# Editing a minibinder against a Bacteroidota DUF559 domain-containing protein

The target is a DUF559 domain-containing protein from Bacteroidota.

Target sequence: MNIKRKIIPYNPNMKLLARKLRNNSTLSEILLWQELKGKQMMGYDFHRQKPLDNYIVDFFCNELMLVIEIDGDSHQHDEIYDNDIIRQSKLESLGVRFLRFDDLDVKKNIVNVLRTIENWIDEFEEEHTPNPSQEGNPSPSTTSIT

Starting minibinder: QFFLKNRTREQLKDILDAAKVEYEEIKKGGSKSEKTLKVIKSLLKSMEEALNKGDSVEKAQKLLRIVIKLIV

Backbone model:
């Protein structure tokens, strides 16, 4: 069953800035993008340098309403300056949820970064299961019977 | 391991371009020794030559692994 998608409007003036940011991606942004693009992350369609409201986020999947950001570099490019707390609170008020990773974690520990994203998606899918008997964090423990 | 993943020539060129920019930032910031900076620069040059000359993508991939370890 398809979930109705909410489209977050954005300031059209951000479109040109988003294109410039995509053309000047950092090393960590490129490394992570190469794992997210083409629906490689569990079949979900991520976009990079996506305008949302008056901001540009590093990566966004609309079906998940998930923003993924790499801290340490991406917010200091040619973006409009903002308070990260205010920015995140505003986008969360629109239904977005955040995952944040340090720049070094992406470069040194990308397998763990990808696993964290996969685990988040697993939890999201459990929350939206039509049969909620497994809702929440299902224990992998099994009471086995021979 | 992640860095054993086979990448296309285009993917490796994208990473190379970003790594060159990060090398210049590291050089400007002074966080690495001159010896380490010379090694990184040499590896970036070797990786670029391998990709431009149509040499094995595998060679460029191996150089990438070393470059990333040294940049971090």
């Amino acid at each position: 069953m398809n979930i109705k998608r909410k489209i977050i409007p954005y300031n059209p003036n951000m479109k040109l800035l988003a294109r410039k940011l995509r053309n000047n991606s950092t090393l960590s942004e490129i490394l992570l993008w190469q794992e997210l693009k083409g629906k490689q992350m569990m079949g979900y369609d991520f976009h990079r340098q996506k305008p949302l409201d008056n901001y540009i986020v590093d990566f966004f999947c609309n079906e998940l309403m998930l923003v993924i950001e790499i801290d340490g570099d991406s917010h200091q490019h040619d973006e409009i300056y903002d308070n990260d707390i205010i920015r995140q609170s505003k986008l969360e008020s629109l239904g977005v949820r955040f995952l944040r990773f340090d720049d070094l974690d992406v470069k040194k520990n990308i397998v763990n970064v990808l696993r964290t994203i996969e685990n988040w998606i697993d939890e999201f899918e459990e929350e939206h299961t039509p049969n909620p008997s497994q809702e929440g964090n299902p224990s992998p423990s099994t009471t086995s019977i021979t | 391991q992640f860095f054993l993943k086979n990448r296309t020539r285009e993917q490796l060129k994208d990473i190379l371009d970003a790594a060159k920019v990060e090398y210049e930032e590291i050089k400007k910031g002074g966080s690495k020794s001159e010896k380490t900076l010379k090694v990184i620069k040499s590896l970036l040059k070797s990786m670029e030559e391998a990709l431009n000359k149509g040499d094995s993508v595998e060679k460029a991939q191996k150089l990438l692994r070393i470059v990333i370890k040294l940049i971090v």

Every structure and every effect on binding described here comes from computation, with no experimental measurement behind it.

## 1. Lys5Arg + Arg7Tyr

Given Lys5Arg + Arg7Tyr, the model would expect improved binding. Both positions lie in the binder's N-terminal loop. Arg5 keeps the lysine's salt bridge to target Glu35 and also reaches target Leu114, while Tyr7 rests against target Gln34, to which the old arginine hydrogen-bonded.

Binder Gln11 loses a backbone hydrogen bond to Gln34, but binder Phe2 and Phe3 pick up contacts around target Lys108 and Asn109. A better-seated loop may explain the gain, though neither edit can be credited alone. Both enter the parent sequence, the best design so far.

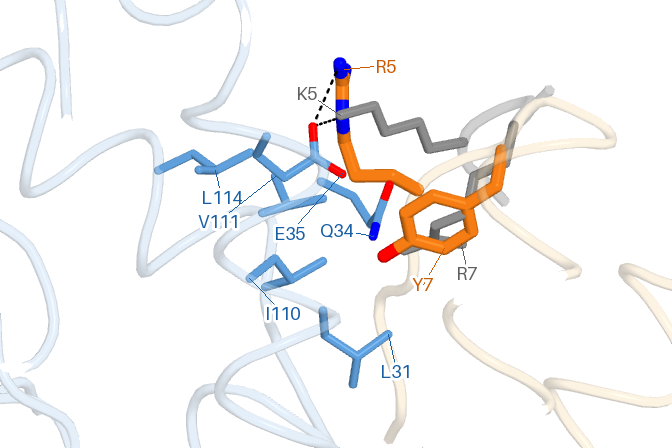
Lys5Arg + Arg7Tyr near target Gln34, Glu35 and Leu114, with the old binder overlaid on the new pose, old side chains in gray, new ones in orange and target residues in blue. Here and below, any dashes link polar atoms that lie close in one sampled model; some don't hold up in repeat predictions, and the text doesn't count them.

## 2. Phe2Ile + Val67Ala

Phe2Ile + Val67Ala appears detrimental to predicted binding. Phe2 lay against target Lys108, whereas Ile2 only grazes target Lys107. Position 67, in the binder's third helix, has no persistent target contact with either side chain.

Despite new contacts elsewhere, binder Phe3 loses its hold on target Lys108, Asn109 and Val111. The loop may have loosened, but an effect of Ala67 on the binder's fold cannot be excluded. Neither edit is kept.

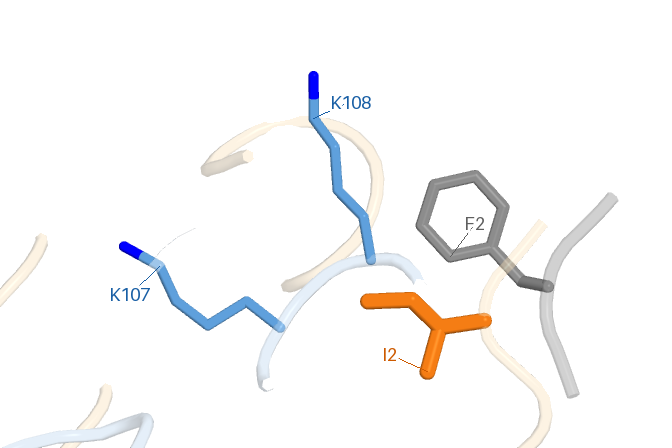
Phe2Ile beside target Lys107 and Lys108, with the old binder overlaid on the new pose.

## 3. Gln11Asn

When Gln11Asn is introduced into the parent sequence, predicted binding is weakened. Gln11, in the binder's first helix, leans on target Gln34 and hydrogen-bonds to its backbone. Asparagine still touches and hydrogen-bonds to Gln34, though no longer through the target's backbone, and binder Phe3 slips off target Val111. Holding the amide one carbon closer to the helix probably makes for a poorer fit. Gln11 stays.

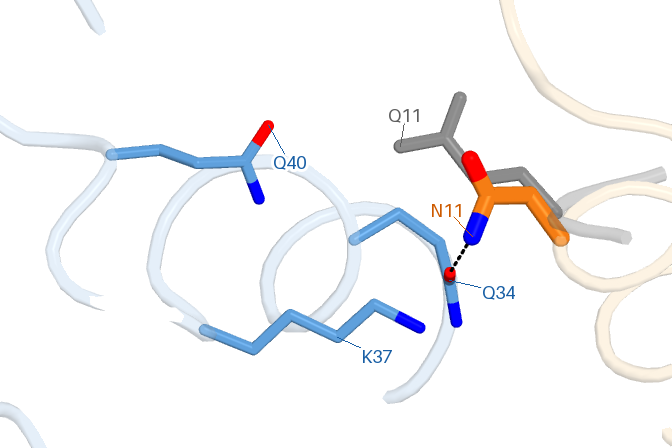
Gln11Asn with target Gln34, Lys37 and Gln40.

## 4. Glu22Phe

With Glu22Phe, the binder is expected to bind far less tightly. Glu22, further along the first helix, sits against target Leu27 and forms a salt bridge with target Lys107. The variant cannot be placed reliably on the target, so its contacts are unknown. Phenylalanine cannot supply the charge pair, and its ring may also be too bulky here. The edit is dropped.

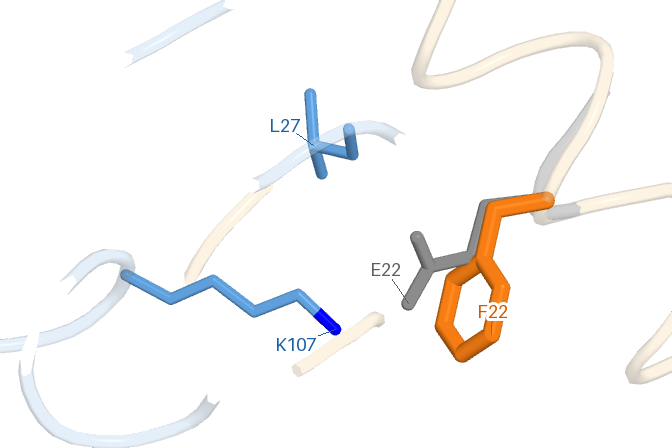
Glu22Phe near target Leu27 and Lys107, with the variant overlaid on the earlier design's pose.

## 5. Phe3Leu

Given Phe3Leu, the model would expect essentially unaltered binding. Like phenylalanine, leucine at this loop position contacts target Asn109 and Val111 and allows backbone-to-backbone hydrogen bonds with target Lys108 and Ile110. In this setting, the aromatic ring seems unnecessary for those interactions. With nothing gained, the parent sequence keeps Phe3.

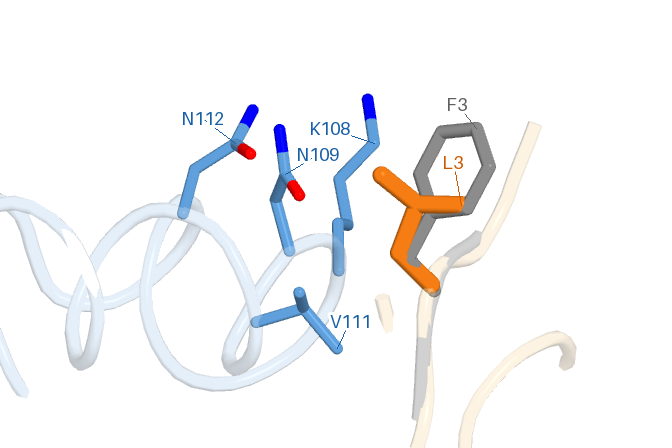
Phe3Leu among target Lys108, Asn109 and Val111.

## 6. Gln11Leu

Gln11Leu appears severely detrimental to predicted binding. Leucine cannot make the glutamine's side-chain hydrogen bond to target Gln34, but the variant yields no trustworthy complex in which to see what else changes. Shape is a possible cause, since leucine, like asparagine, branches closer to the backbone than glutamine does. The edit is not kept.

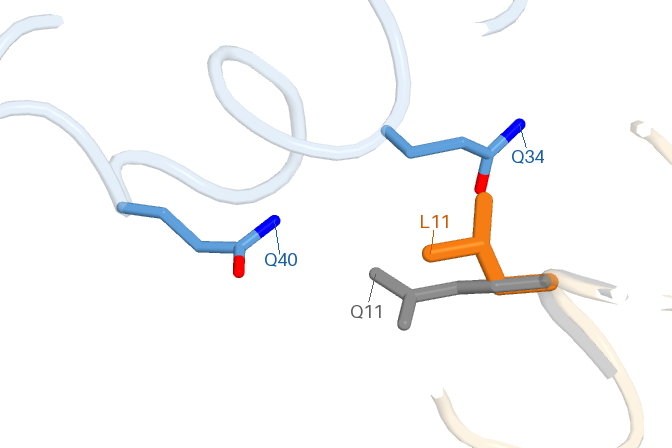
Gln11Leu near target Gln34 and Gln40, with the variant overlaid on the earlier design's pose.

## 7. Phe3Val

When Phe3Val is introduced into the parent sequence, the modelled binding weakens. Valine still touches target Val111, but the contact with target Asn109 disappears, as do the backbone hydrogen bonds to target Lys108 and Ile110. A short, beta-branched side chain may seat the loop differently from phenylalanine or leucine, which would explain how a side-chain edit costs backbone bonds. Phe3 remains.

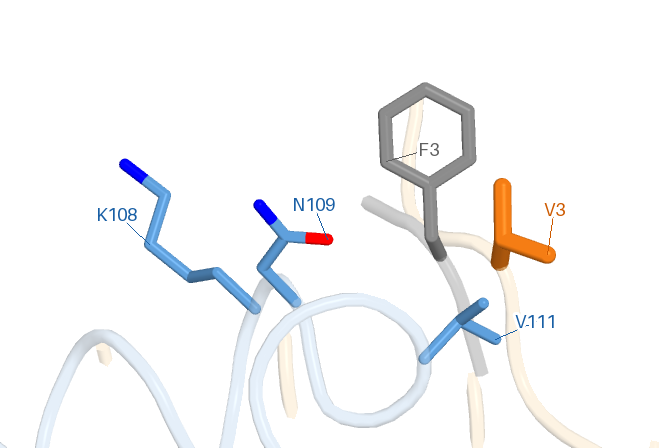
Phe3Val with target Lys108, Asn109 and Val111.

## 8. Val21Arg

With Val21Arg, the binder is expected to bind more tightly. Valine at this first-helix position has no lasting contact with the target. Arginine is long enough to reach a target loop and hydrogen-bond to the backbone of Ser25. Backbone carbonyls are good partners for its guanidinium group, so this added bond plausibly accounts for the gain. Arg21 joins the parent sequence.

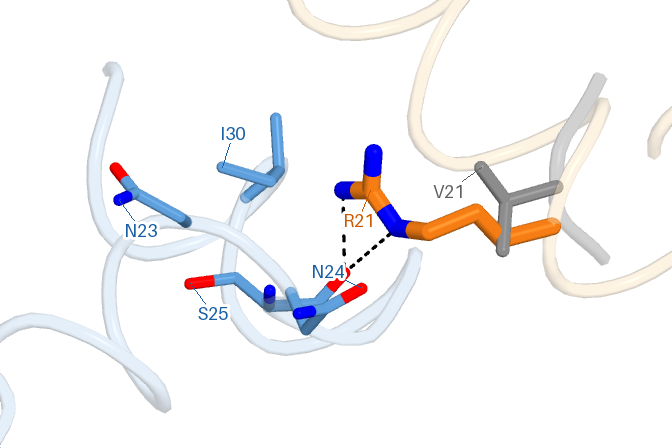
Val21Arg beside target Asn23, Asn24, Ser25 and Ile30.

## 9. Phe3Leu with Arg21 present

Given Phe3Leu in the updated parent sequence, the model would expect diminished binding. Leucine retains the contact with target Asn109 and the backbone hydrogen bond to target Lys108, and adds one to target Ile110, but it loses target Val111.

That lost hydrophobic contact may matter, although valine kept it and also fared worse. The contacts do not fully explain why an edit that was neutral in candidate 5 now carries a cost. Phe3 is retained.

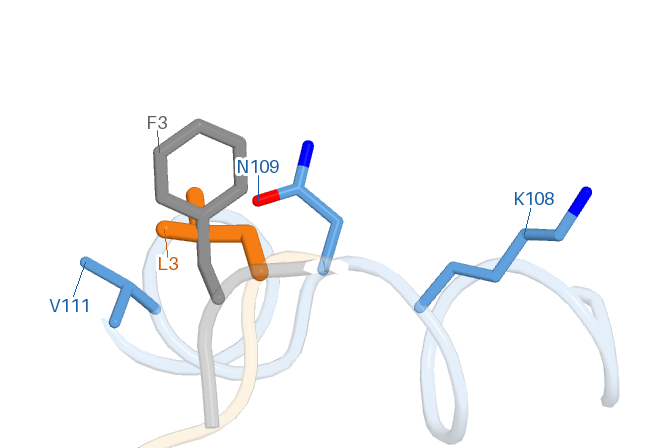
Phe3Leu in the Arg21 background, with target Lys108, Asn109 and Val111.

## 10. Ile68Glu

Ile68Glu appears strongly detrimental to predicted binding. Ile68, in the binder's third helix, lies against target Lys107 and touched target Leu31 in the starting design. Glutamate could in principle pair with the lysine, but no dependable binding pose emerges. The likely problem is a charge placed where the interface, or the binder's own fold, needs a hydrophobic group. The edit is discarded.

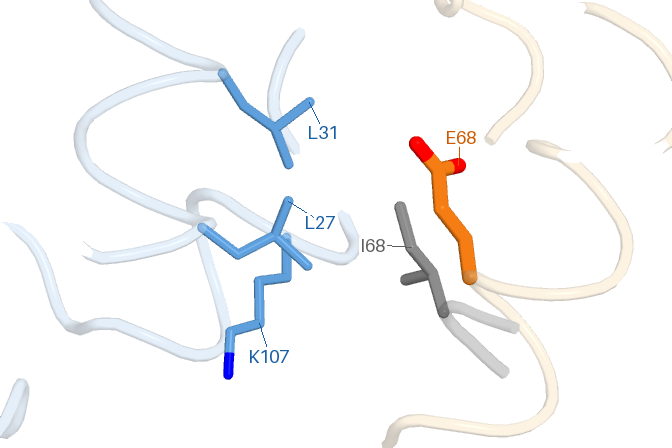
Ile68Glu with target Leu27, Leu31 and Lys107.

## 11. Leu4Pro

When Leu4Pro is introduced into the parent sequence, predicted binding is greatly improved. Leu4 only brushes target Lys107 and Ile110, whereas proline nestles against target Glu35, Ile110, Val111 and Leu114. Its compact ring suits this largely hydrophobic patch and probably stiffens the binder's loop as well.

The interface rearranges with it. Binder Tyr7 gains a hydrogen bond to target Glu35, and binder Arg21 gains one to target Asn24. Binder Phe3 gives up its contacts with target Lys108, Asn109 and Val111, so Pro4 seems to take over as the loop's anchor. It is carried forward.

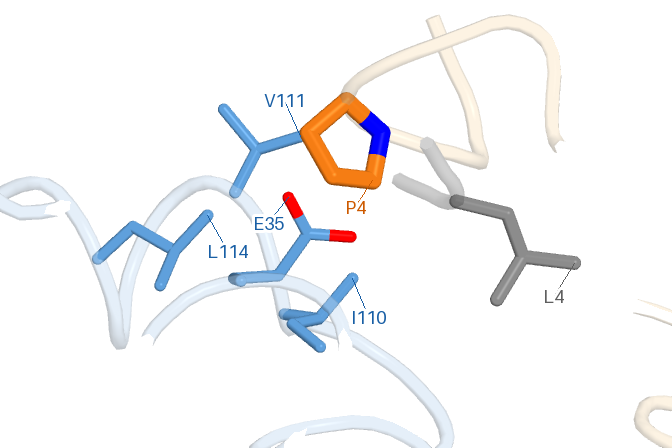
Leu4Pro against target Glu35, Ile110, Val111 and Leu114, with the old binder overlaid on the new pose.

## 12. Gln11Met

With Gln11Met, the binder is expected to bind about as tightly. Methionine keeps the contact with target Gln34 but not the hydrogen bond. The bonds from binder Tyr7 to target Glu35 and from binder Arg21 to target Asn24 also go, suggesting that none of these is essential. Methionine resembles glutamine in length and flexibility, which may count for more here than polarity. The parent sequence is unchanged.

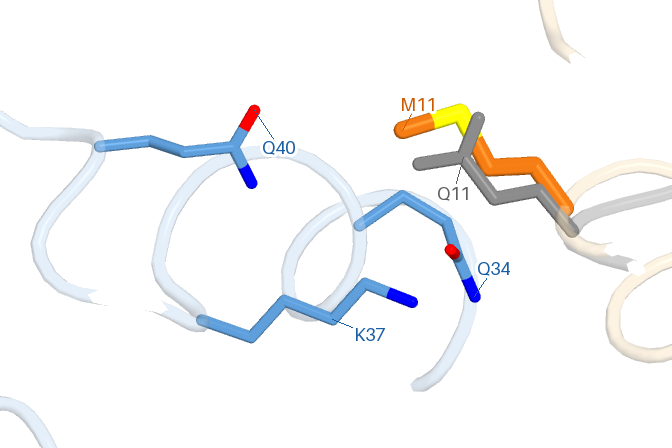
Gln11Met with target Gln34, Lys37 and Gln40.

## 13. Tyr7Asn

Given Tyr7Asn, the model would expect sharply diminished binding. Tyr7 hydrogen-bonds to target Glu35, while the smaller asparagine makes no consistent target contact. The damage spreads along the loop, as binder Pro4 loses target Ile110 and Leu114, and binder Arg5 no longer lies against Glu35.

Candidate 12 lost the same hydrogen bond at no evident cost, so the tyrosine's bulk probably matters by bracing the loop. Tyr7 stays.

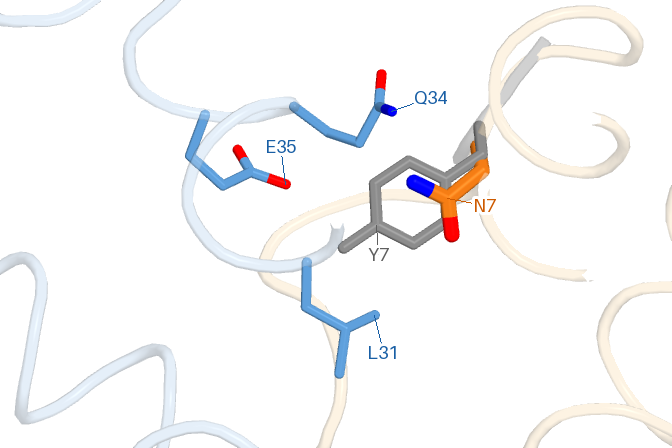
Tyr7Asn near target Leu31, Gln34 and Glu35.

## 14. Ala18Asn

Ala18Asn appears detrimental to predicted binding. Both side chains sit on the binder's first helix against target Leu27 and Ile30, and binder Ile68 even gains a contact with target Leu31, so the contacts alone do not explain the decline. Pressing a polar amide against a hydrophobic surface may be costly, and asparagine also favors helices less than alanine does. Ala18 is kept.

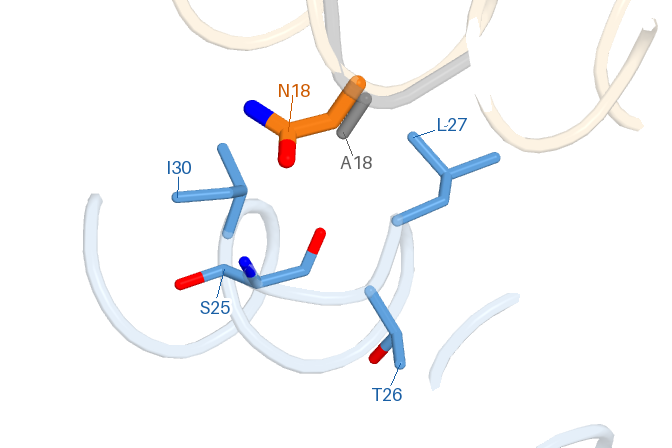
Ala18Asn with target Ser25, Thr26, Leu27 and Ile30.

## 15. Pro4Glu

When Pro4Glu is introduced into the parent sequence, predicted binding is much weakened. Glutamate abandons the proline's seat among target Glu35, Ile110, Val111 and Leu114, keeping only a glancing contact with Val111. Binder Phe3 returns to Val111, which evidently does not compensate. A flexible, negative side chain seems poorly suited to a hydrophobic patch bordered by another glutamate. Pro4 remains.

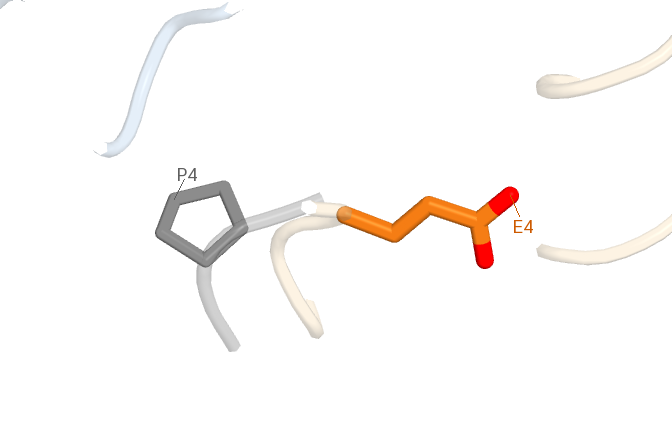
Pro4Glu, with the old binder overlaid on the new pose and no target residue near enough to be drawn.

## 16. Gln11Glu

With Gln11Glu, the binder is expected to bind roughly as tightly as before. Glutamate stays against target Gln34 and trades the hydrogen bond for a salt bridge with target Lys37. Binder Arg5 gains a hydrogen bond to the Gln34 backbone, but both it and Pro4 lose some packing, so gains and losses may cancel. As with methionine, a side chain of glutamine's reach is tolerated. The edit is not adopted.

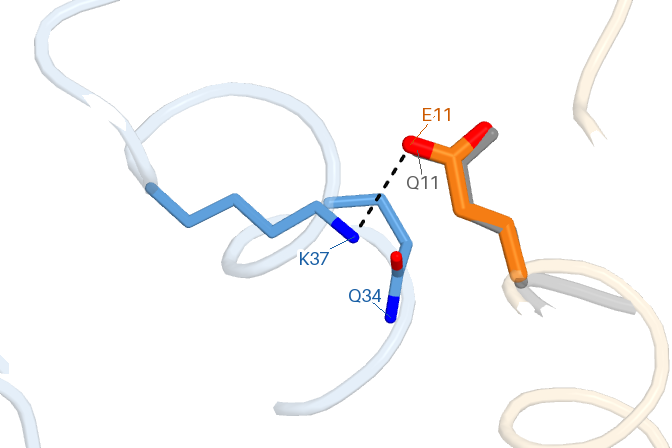
Gln11Glu with target Gln34 and Lys37.

## The overall best design

Candidate 11 is the best design, combining Leu4Pro + Lys5Arg + Arg7Tyr + Val21Arg. Its modelled interface is confident, and it is predicted to bind far better than the starting design.

Final sequence: QFFPRNYTREQLKDILDAAKREYEEIKKGGSKSEKTLKVIKSLLKSMEEALNKGDSVEKAQKLLRIVIKLIV

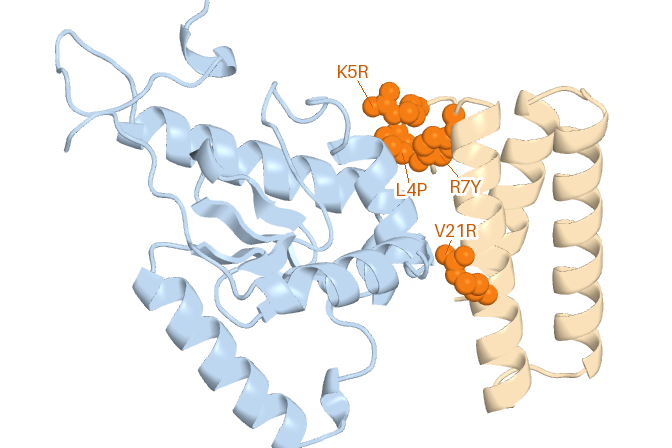
The final complex, with the target in pale blue, the binder in pale orange and side chains that differ from the start as orange spheres.

## What this target wants from a binder

In the binder's N-terminal loop, the predictions favor proline at position 4, against target Ile110, Val111 and Leu114, and a large residue such as tyrosine at 7. Arg5 pairs with target Glu35 and hydrogen-bonds to target Gln40, though its edit was never tested alone.

Along the binder's first helix, they favor Gln, Met or Glu at 11 to reach target Gln34, and a small nonpolar residue at 18 against target Leu27 and Ile30. They also favor arginine at 21 for target Asn24 and Ser25, and glutamate at 22 for target Lys107, despite the like charge of target Asp103 nearby.

Near the C-terminus, hydrophobic isoleucine is preferred at binder position 68. Binder Ile15 covers target Leu31 and Gln34, and binder Val72 meets target Leu104, Lys107 and Lys108, but neither was edited.

The predictions argue against glutamate at binder positions 4 and 68, asparagine at 7 and 18, the early-branching asparagine and leucine at 11, and phenylalanine at 22. Phe3 was also best left alone, at least before Pro4 changed how the loop sits.